Changes to a minibinder for an EF-hand domain-containing protein

The target is an EF-hand domain-containing protein from Saccharomycetales, or possibly one domain of it.

Target sequence: MSSAKTNKDIFTLFDKKGQGSISKQLFGDYLRAIGYNPTNQLTEQILSQSNASDQLTLDAISGMIKENEAELNATTTAKVEDFIKAFQVFDKENTGKVSVGDIRYMLTSLGERLSDEEVDELLKGVEVDSDGGVDYRKFIEDILRQ

Starting binder sequence: SIALKIMKEIAKNVKGKNPKVDLEFEVTISEIEDGVDPKKIAENFLNNMLYLIDQGISEDDLKLLGLFFFVVLSYIREENS

Here is the predicted structure of the unmutated complex.
């Protein structure tokens, strides 16, 4: 549920050629980019019911969102458990920890490398245990404050 | 903000490898610059990351998404302080 300005800015990112329209194949990706989380089934249902053209203007997309607002708004909930699941990409052994060493290595190994000082600034105030691990459940919960 | 600078460096250095990953990073940066609520930004990124995981994504791209997500959460911490 983003502003009209944000929705237009994001549409511009999708509309690489500046045509004023995007492929209907990108409709689901666009909805997710502006903060909805529809299934592919819901996306196809909306496109079908609207007899959508192969190319969609922002106005056409906005109309489809408005016509399906209640069902789309029901898709917008994220839970702490979902945040934790995302960090499991780094935690194959399910230790509950993410390595600061791995984070630092990845950030400083990009092409135009970030400095160790910049990484130190990013990590300022982050709780790190004696093994260099961050308890990512605690990290997430502290940030989201319940 | 150091978190925003780092997000931009990540996006810049990996651009061109995977269009869906590129777009996700660009959308997040655009939301920050438009002043969207930081918690909402993290929720949006998370939902997109989990969707991409379900659709099958390379391990390298998955690590980039996870790395970026860590920086997004650090951005929220900066904004809360």
């Amino acid at each position: 549920m983003s502003s009209a300005k944000t929705n237009k800015d994001i549409f511009t990112l999708f509309d690489k050629k500046g045509q004023g329209s995007i492929s209907k194949q990108l409709f689901g990706d666009y909805l997710r980019a502006i903060g909805y989380n529809p299934t592919n089934q819901l996306t196809e249902q909306i496109l079908s019911q609207s007899n959508a053209s192969d190319q969609l203007t922002l106005d056409a997309i906005s109309g489809m969102i408005k016509e399906n607002e209640a069902e789309l708004n029901a898709t917008t909930t994220a839970k702490v458990e979902d945040f934790i699941k995302a960090f499991q990409v780094f935690d194959k052994e399910n230790t509950g920890k993410v390595s600061v060493g791995d984070i630092r290595y990845m950030l400083t190994s990009l092409g135009e490398r970030l400095s160790d000082e910049e990484v130190d600034e990013l990590l300022k105030g982050v709780e790190v245990d004696s093994d260099g691990g961050v308890d990512y459940r605690k990290f997430i919960e502290d940030i989201l404050r319940q | 903000s150091i978190a925003l600078k780092i997000m931009k460096e990540i996006a810049k250095n990996v651009k061109g490898k995977n269009p869906k990953v590129d777009l996700e990073f660009e959308v997040t940066i655009s939301e920050i610059e438009d002043g969207v609520d930081p918690k909402k930004i993290a929720e949006n990124f998370l939902n997109n990351m989990l969707y991409l995981i379900d659709q099958g994504i390379s391990e390298d791209d998955l690590k980039l998404l996870g790395l970026f997500f860590f920086v997004v959460l650090s951005y929220i911490r900066e904004e809360n302080s």

All structures and binding outcomes here are computed by a model, and none is measured.

What does Gly66Ser + Asn80Ser do to the starting binder?

Result: Predicted affinity is about the same, so the starting design remains the incumbent, the best so far. Gly66 only grazes the target, whereas Ser66 hydrogen-bonds to the backbone of target Ala86 and rests against Phe90. Position 80 trades a hydrogen bond to the backbone of target Ile143 for one to Gln146.

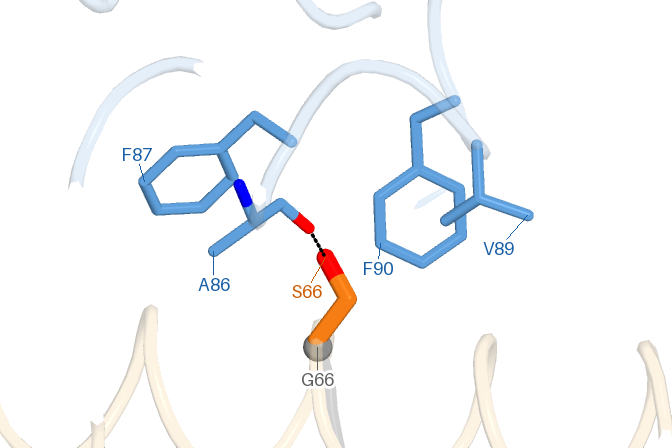
Gly66Ser is shown with target Ala86, Phe87, Val89 and Phe90, the old residue in gray, the new in orange and the target's in blue. The close-ups each come from a single predicted structure, whose polar contacts are dashed; the description keeps to bonds found in a majority of the models.

How does the binder fare with the charge reversal Lys20Glu?

Result: The change is predicted to be harmless, but is not kept. A salt bridge to target Asp29 gives way to two neighboring negative charges. The contacts do not explain why this costs so little, though water may screen the pair.

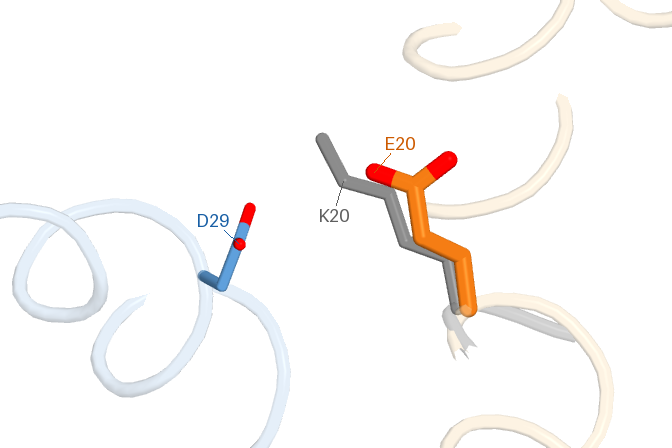
Lys20Glu is shown beside target Asp29.

What follows from Ser30Leu + Leu46Val, in binder helices 2 and 3?

Result: The modelled interface improves, and this mutant becomes the incumbent. Ser30 hardly reaches the target, while leucine lies against target Asp9, Ile10 and Leu13. Val46 keeps target Phe83 but gives up Asp82. Elsewhere, binder Arg77 gains contact with target Gly125 and Val126, and helix 1 loses some packing. Added nonpolar burial at position 30 is a plausible cause, but neither change is tested alone.

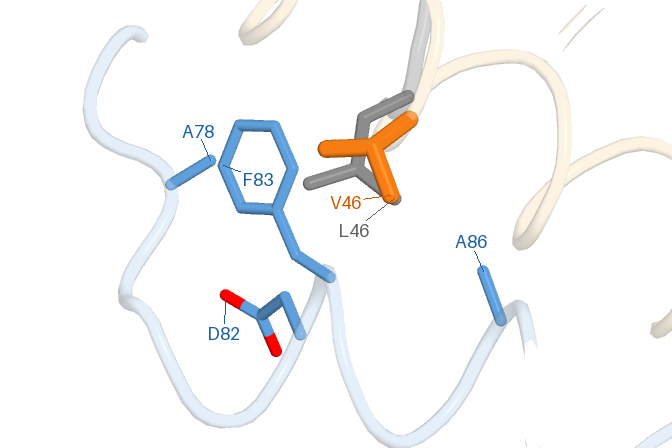
Leu46Val is shown with target Ala78, Asp82, Phe83 and Ala86.

How does Leu23Val + Asp34Gly + Asn48Ile compare with the new incumbent?

Result: Predicted affinity holds level, and the incumbent stays. Val23 still meets target Phe14. Gly34 forfeits a salt bridge to target Lys5 and a hydrogen bond to Thr6, while Ile48 stays against target Arg32 without bonding to its backbone. These polar links may contribute little, or new packing elsewhere may offset their loss.

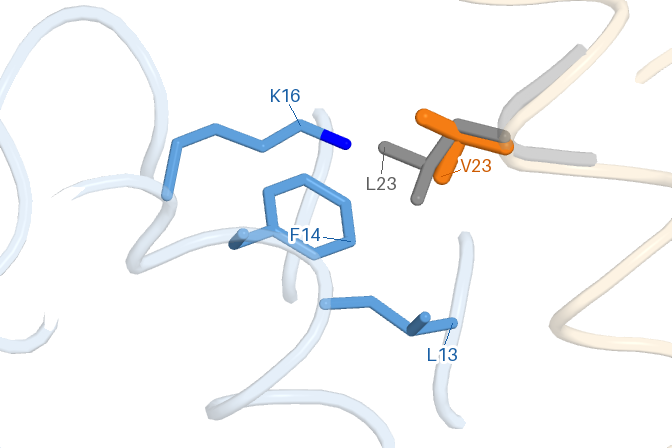
Leu23Val is shown with target Leu13, Phe14 and Lys16.

What is the effect of Ala42Phe + Arg77Thr, in binder helices 3 and 4?

Result: Predicted affinity falls, and the mutant is dropped. Arg77 hydrogen-bonds to the backbone of target Lys124 and Gly125 and lies along Gly125, Val126 and Ile143. Threonine only touches target Gly125 and Phe139. Phe42 meets target Phe83, as alanine already does. A much shorter side chain at 77 or extra bulk at 42 could be responsible.

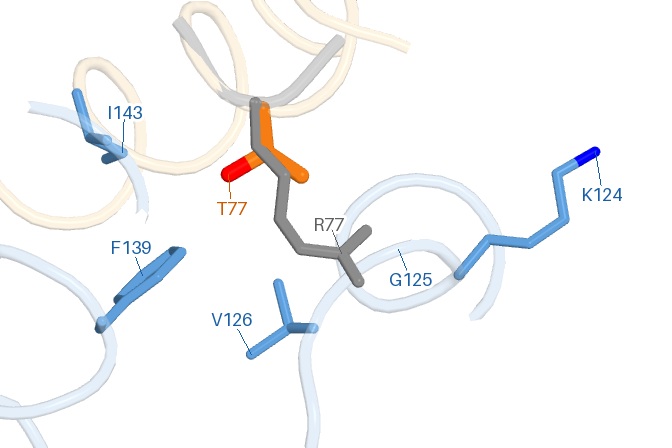
Arg77Thr is shown with target Lys124, Gly125, Val126, Phe139 and Ile143.

What happens with Glu31Gln alone, in binder helix 2?

Result: Predicted affinity rises, and the change is carried forward. Glutamate only skims target Thr6, Ile10 and Ala33, whereas glutamine hydrogen-bonds to the backbone of Ala33. The two side chains are nearly the same size, but the amide can donate a hydrogen bond to a carbonyl and has no charge to bury. That difference probably accounts for the gain.

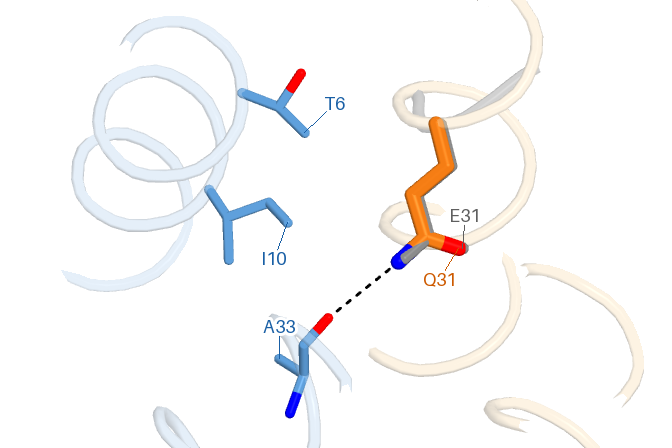
Glu31Gln is shown with target Thr6, Ile10 and Ala33.

With Gln31 in place, how does Ser74Gln in binder helix 4 perform?

Result: The modelled interface is about as good as before, so the incumbent keeps serine. Ser74 touches target Leu122. The longer glutamine also reaches target Phe139 and hydrogen-bonds to the backbone of Leu122 and Lys124. Binder Asn80 meanwhile loses its bond to target Ile143, which may cancel any benefit.

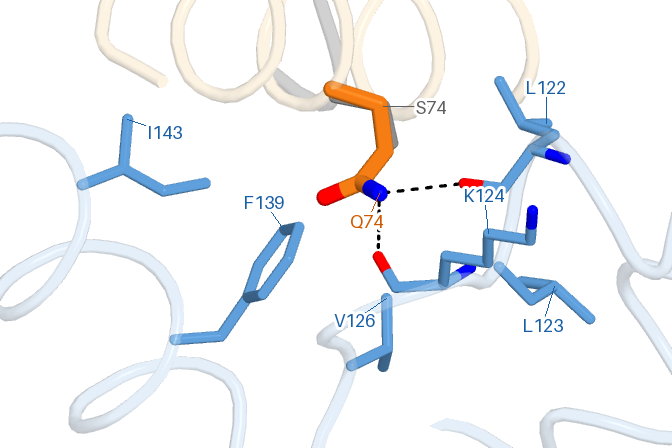
Ser74Gln is shown with target Leu122, Leu123, Lys124, Val126, Phe139 and Ile143.

What does Asn13Gln + Leu30His + Ser74Trp do?

Result: The modelled interface deteriorates, and the incumbent stands. Gln13 preserves the contact with target Leu110. His30 retains target Leu13 but lets go of Asp9 and Ile10. Trp74 bonds to the backbone of target Leu122 and spreads onto Leu123, Val126 and Phe139, while binder Phe70 loses touch with target Leu122. The large indole may crowd its neighbors, or histidine may fit poorly at 30; this mutant cannot separate the two.

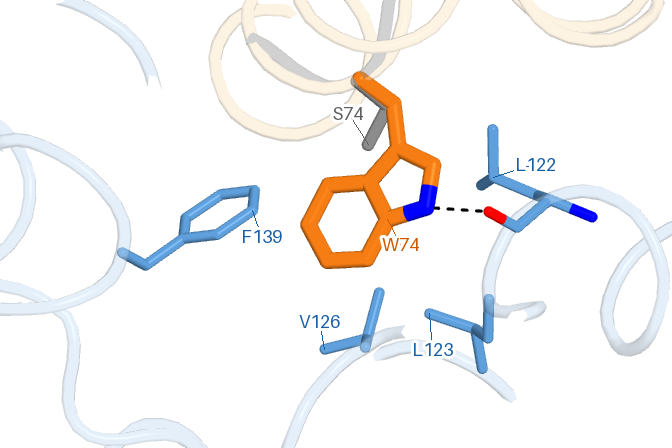
Ser74Trp is shown with target Leu122, Leu123, Val126 and Phe139.

How does the binder respond to Glu59Pro + Lys63Ser, early in helix 4?

Result: Predicted affinity barely moves, and neither change is kept. Proline removes the salt bridge from Glu59 to target Lys92 and makes no lasting contact of its own. Ser63, like lysine, only brushes target Phe90. The salt bridge appears dispensable.

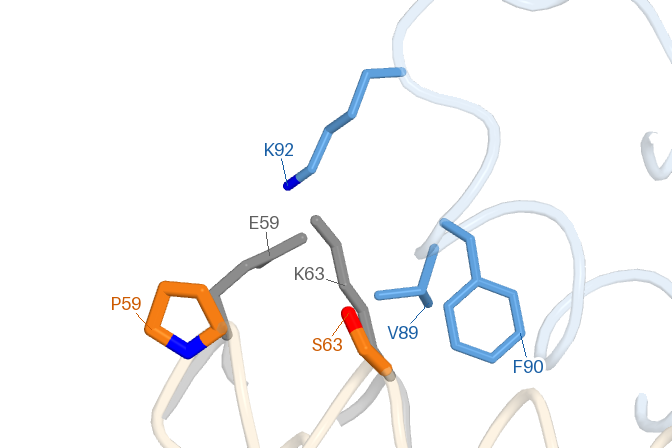
Glu59Pro and Lys63Ser are shown with target Val89, Phe90 and Lys92.

What comes of Ile2Met + Tyr51Trp, in binder helices 1 and 3?

Result: The pair is predicted to be harmless, with no gain to carry forward. Methionine covers the same target residues as isoleucine: Glu118, Glu121 and Leu122. Tyr51 hydrogen-bonds to target Arg32 and Asn40, and tryptophan lies against both without those bonds. Its broader ring may compensate for the missing hydroxyl.

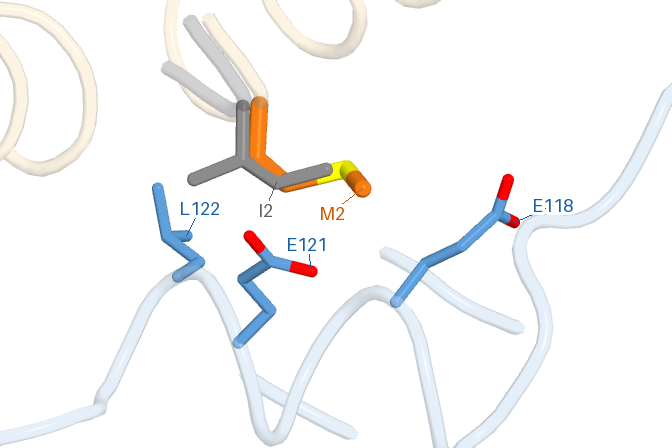
Ile2Met is shown with target Glu118, Glu121 and Leu122.

Where does Leu30Lys + Phe70Trp stand against the incumbent?

Result: The two are about level in predicted affinity, and the incumbent remains. Lys30 keeps target Asp9 but loses Ile10 and Leu13. Trp70 occupies phenylalanine's hydrophobic pocket among target Phe87, Ile103, Leu123 and Phe139, adding Val98 and Val134 while leaving Leu122. The pocket seems to have room for a larger ring, although opposing effects of the two changes could be hidden.

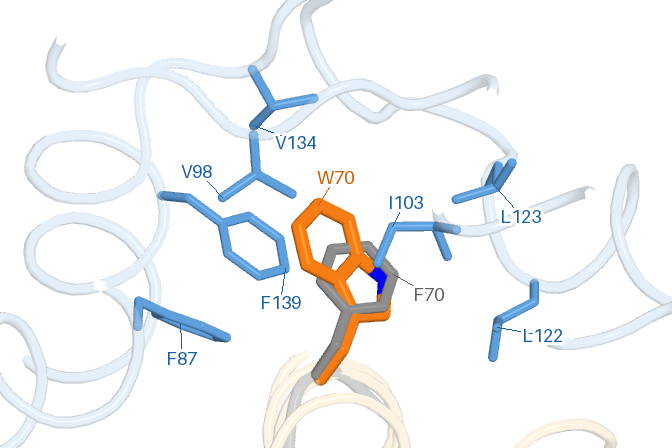
Phe70Trp is shown with target Phe87, Val98, Ile103, Leu122, Leu123, Val134 and Phe139.

What is the outcome of Asn44Phe + Leu62Arg + Arg77Lys?

Result: The modelled interface neither improves nor deteriorates, and the mutant is set aside. Phe44 loses a bond to the backbone of target Arg32, keeps Gly35 and adds Met1. Arg62 has only a glancing contact with target Val89, which leucine sits against. Lys77 still touches target Gly125 but makes none of arginine's backbone bonds, which suggests that they are not essential.

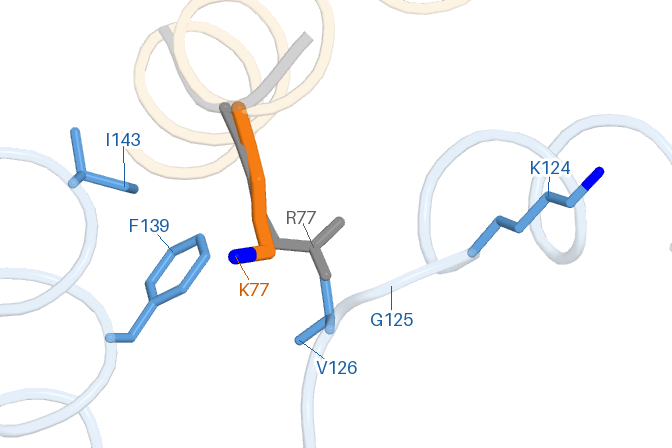
Arg77Lys is shown with target Lys124, Gly125, Val126, Phe139 and Ile143.

How does Ile76Val, near the end of binder helix 4, turn out?

Result: Predicted affinity is essentially unchanged, and isoleucine stays. Both side chains rest on target Ile143, so the extra carbon of isoleucine seems to add little.

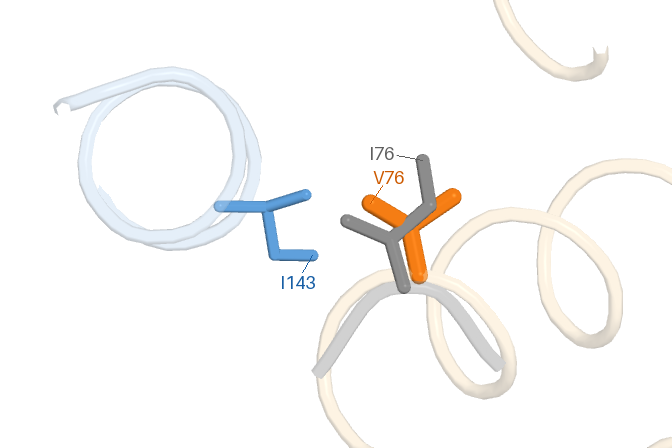
Ile76Val is shown beside target Ile143.

What happens when the binder takes Asp34Glu + Met49Phe + Val71Leu?

Result: The set is predicted to be harmless, and is not adopted. Glu34 preserves the links to target Lys5 and Thr6, and remains close to the like charge of Asp9. Phe49 keeps target Ala86 and exchanges Val89 for Phe90. Leu71 adds target Leu107 to Leu122. Binder Leu67 and Phe70 each lose a contact, so the larger side chains may simply redistribute the packing.

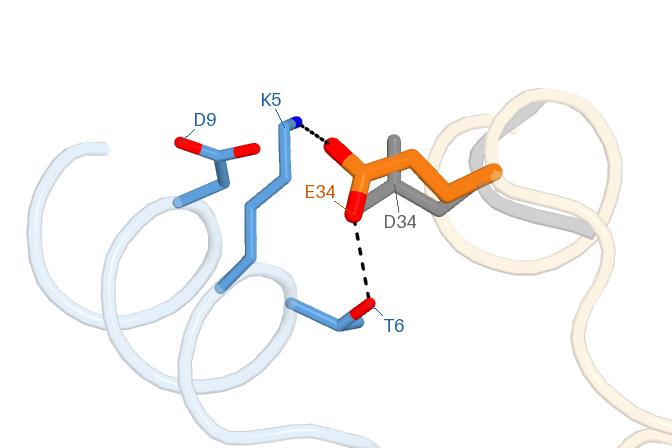
Asp34Glu is shown with target Lys5, Thr6 and Asp9.

What does Leu62Gln do on its own in binder helix 4?

Result: Predicted affinity stays about where it is, as does the incumbent. Leucine sits against target Val89, while glutamine only skirts Val89 and Lys92. Binder Lys63 picks up target Phe90. A hydrophobic side chain appears optional at 62.

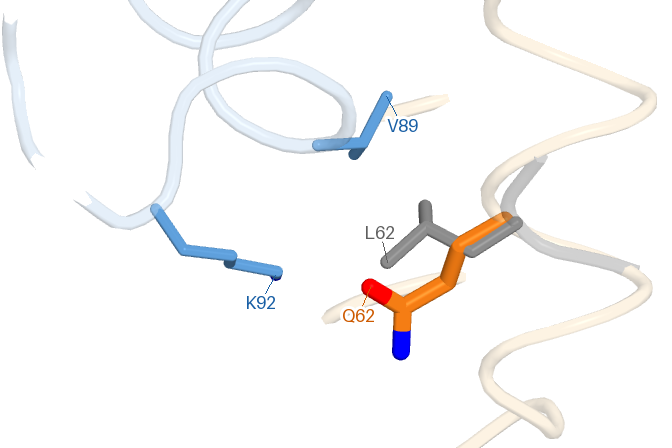
Leu62Gln is shown with target Val89 and Lys92.

How does Lys39Leu, in binder helix 3, affect the design?

Result: The modelled interface is no better or worse, and lysine is retained. Either residue makes only faint contact with target Leu144, so leucine probably has little opportunity to bury its nonpolar surface.

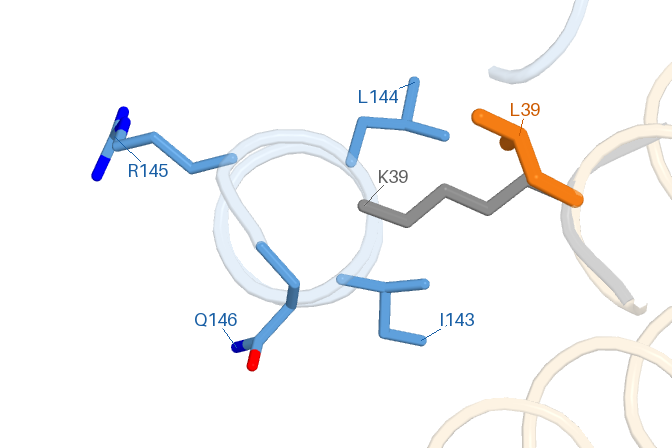
Lys39Leu is shown with target Ile143, Leu144, Arg145 and Gln146.

What follows from Leu62Gln + Phe69Leu + Ser74Gln, all in binder helix 4?

Result: Predicted affinity is higher, and this mutant becomes the incumbent. Gln62 maintains contact with target Val89. Leu69 keeps target Phe83 and Phe87 but leaves Ala86, which binder Leu50 now touches. Gln74 again bonds to the backbone of target Leu122 and Lys124 and reaches Phe139. Each glutamine change is neutral alone, and Phe69Leu is never tried alone. The smaller residue at 69 may let the helix settle more comfortably, but the gain could equally depend on the combination.

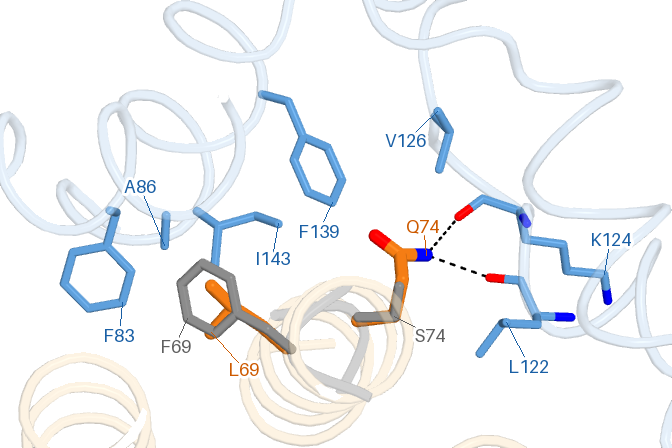
Ser74Gln and Phe69Leu are shown with target Phe83, Ala86, Leu122, Lys124, Val126, Phe139 and Ile143.

On this background, what is the effect of Lys40Glu in binder helix 3?

Result: Predicted affinity is much the same, and the change is not kept. Lysine hydrogen-bonds to the backbone of target Thr76, whereas glutamate merely grazes target Met1. Binder Glu43 and Asn47 also lose their contacts with target Thr77, so this patch seems to contribute little.

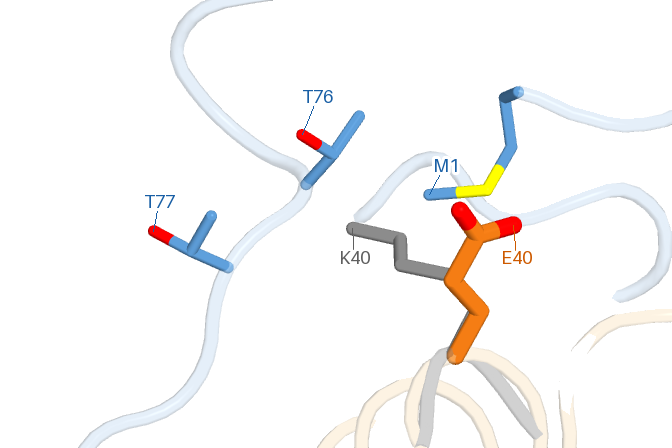
Lys40Glu is shown with target Met1, Thr76 and Thr77.

How does Gln62Ile + Asn80Gln, toward opposite ends of binder helix 4, compare?

Result: The pair is predicted to be harmless, and the incumbent holds. Isoleucine meets target Val89 just as glutamine does. Gln80 stays against target Gln146 but moves its hydrogen bond to the backbone of Ile143, apparently an even exchange.

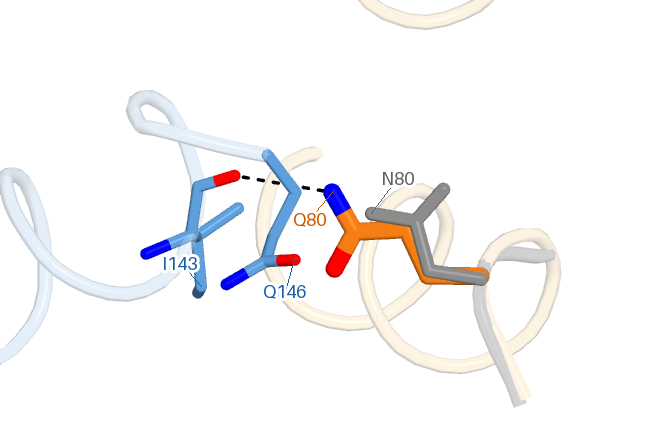
Asn80Gln is shown with target Ile143 and Gln146.

The best design overall carries Ser30Leu + Glu31Gln + Leu46Val + Leu62Gln + Phe69Leu + Ser74Gln. Its predicted affinity is far higher than that of the starting binder, and its interface is modelled with confidence.

Final binder sequence: SIALKIMKEIAKNVKGKNPKVDLEFEVTILQIEDGVDPKKIAENFVNNMLYLIDQGISEDDQKLLGLFLFVVLQYIREENS

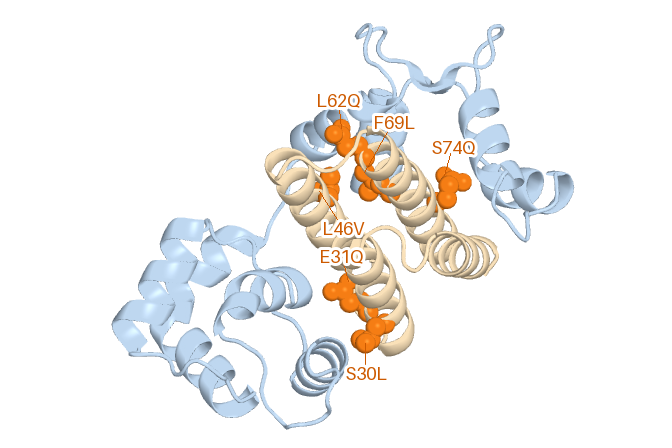
The whole final complex is shown with the target in pale blue, the binder in pale orange and the side chains that differ from the start as orange spheres.

The predictions favor a binder whose helix 4 presents a hydrophobic face. Binder Leu67, Leu69, Phe70, Val71, Leu73 and Ile76 cover a surface that includes target Phe83, Phe87, Ile103, Leu107, Leu122, Phe139 and Ile143. Binder Val46, Met49 and Leu50 extend the packing around target Phe83 and Ala86, and binder Ile2, Ile6 and Ile10 add to it from helix 1. Several of these positions are never varied, so their importance is inferred from contacts alone.

Around that core, the clearest preference is for a neutral hydrogen-bond donor at binder position 31, where glutamine reaches the backbone of target Ala33. The other gains belong to groups: leucine at 30 with valine at 46, and leucine at 69 with glutamines at 62 and 74. Binder position 62 accepts varied chemistry, and the charges at 20, 34, 39, 40 and 59 can each be removed or reversed in the mutants tried with little predicted effect.

The predictions disfavor phenylalanine at 42 together with threonine at 77, and the combination of glutamine at 13, histidine at 30 and tryptophan at 74. Extra bulk and extra contacts are no guarantee of a gain. On this evidence, the favored binder keeps a small residue at 42, a long one at 77, an aromatic ring at 70 and medium aliphatic side chains at 30, 46 and 69, with amides at 31 and 74 where the target's backbone is within reach.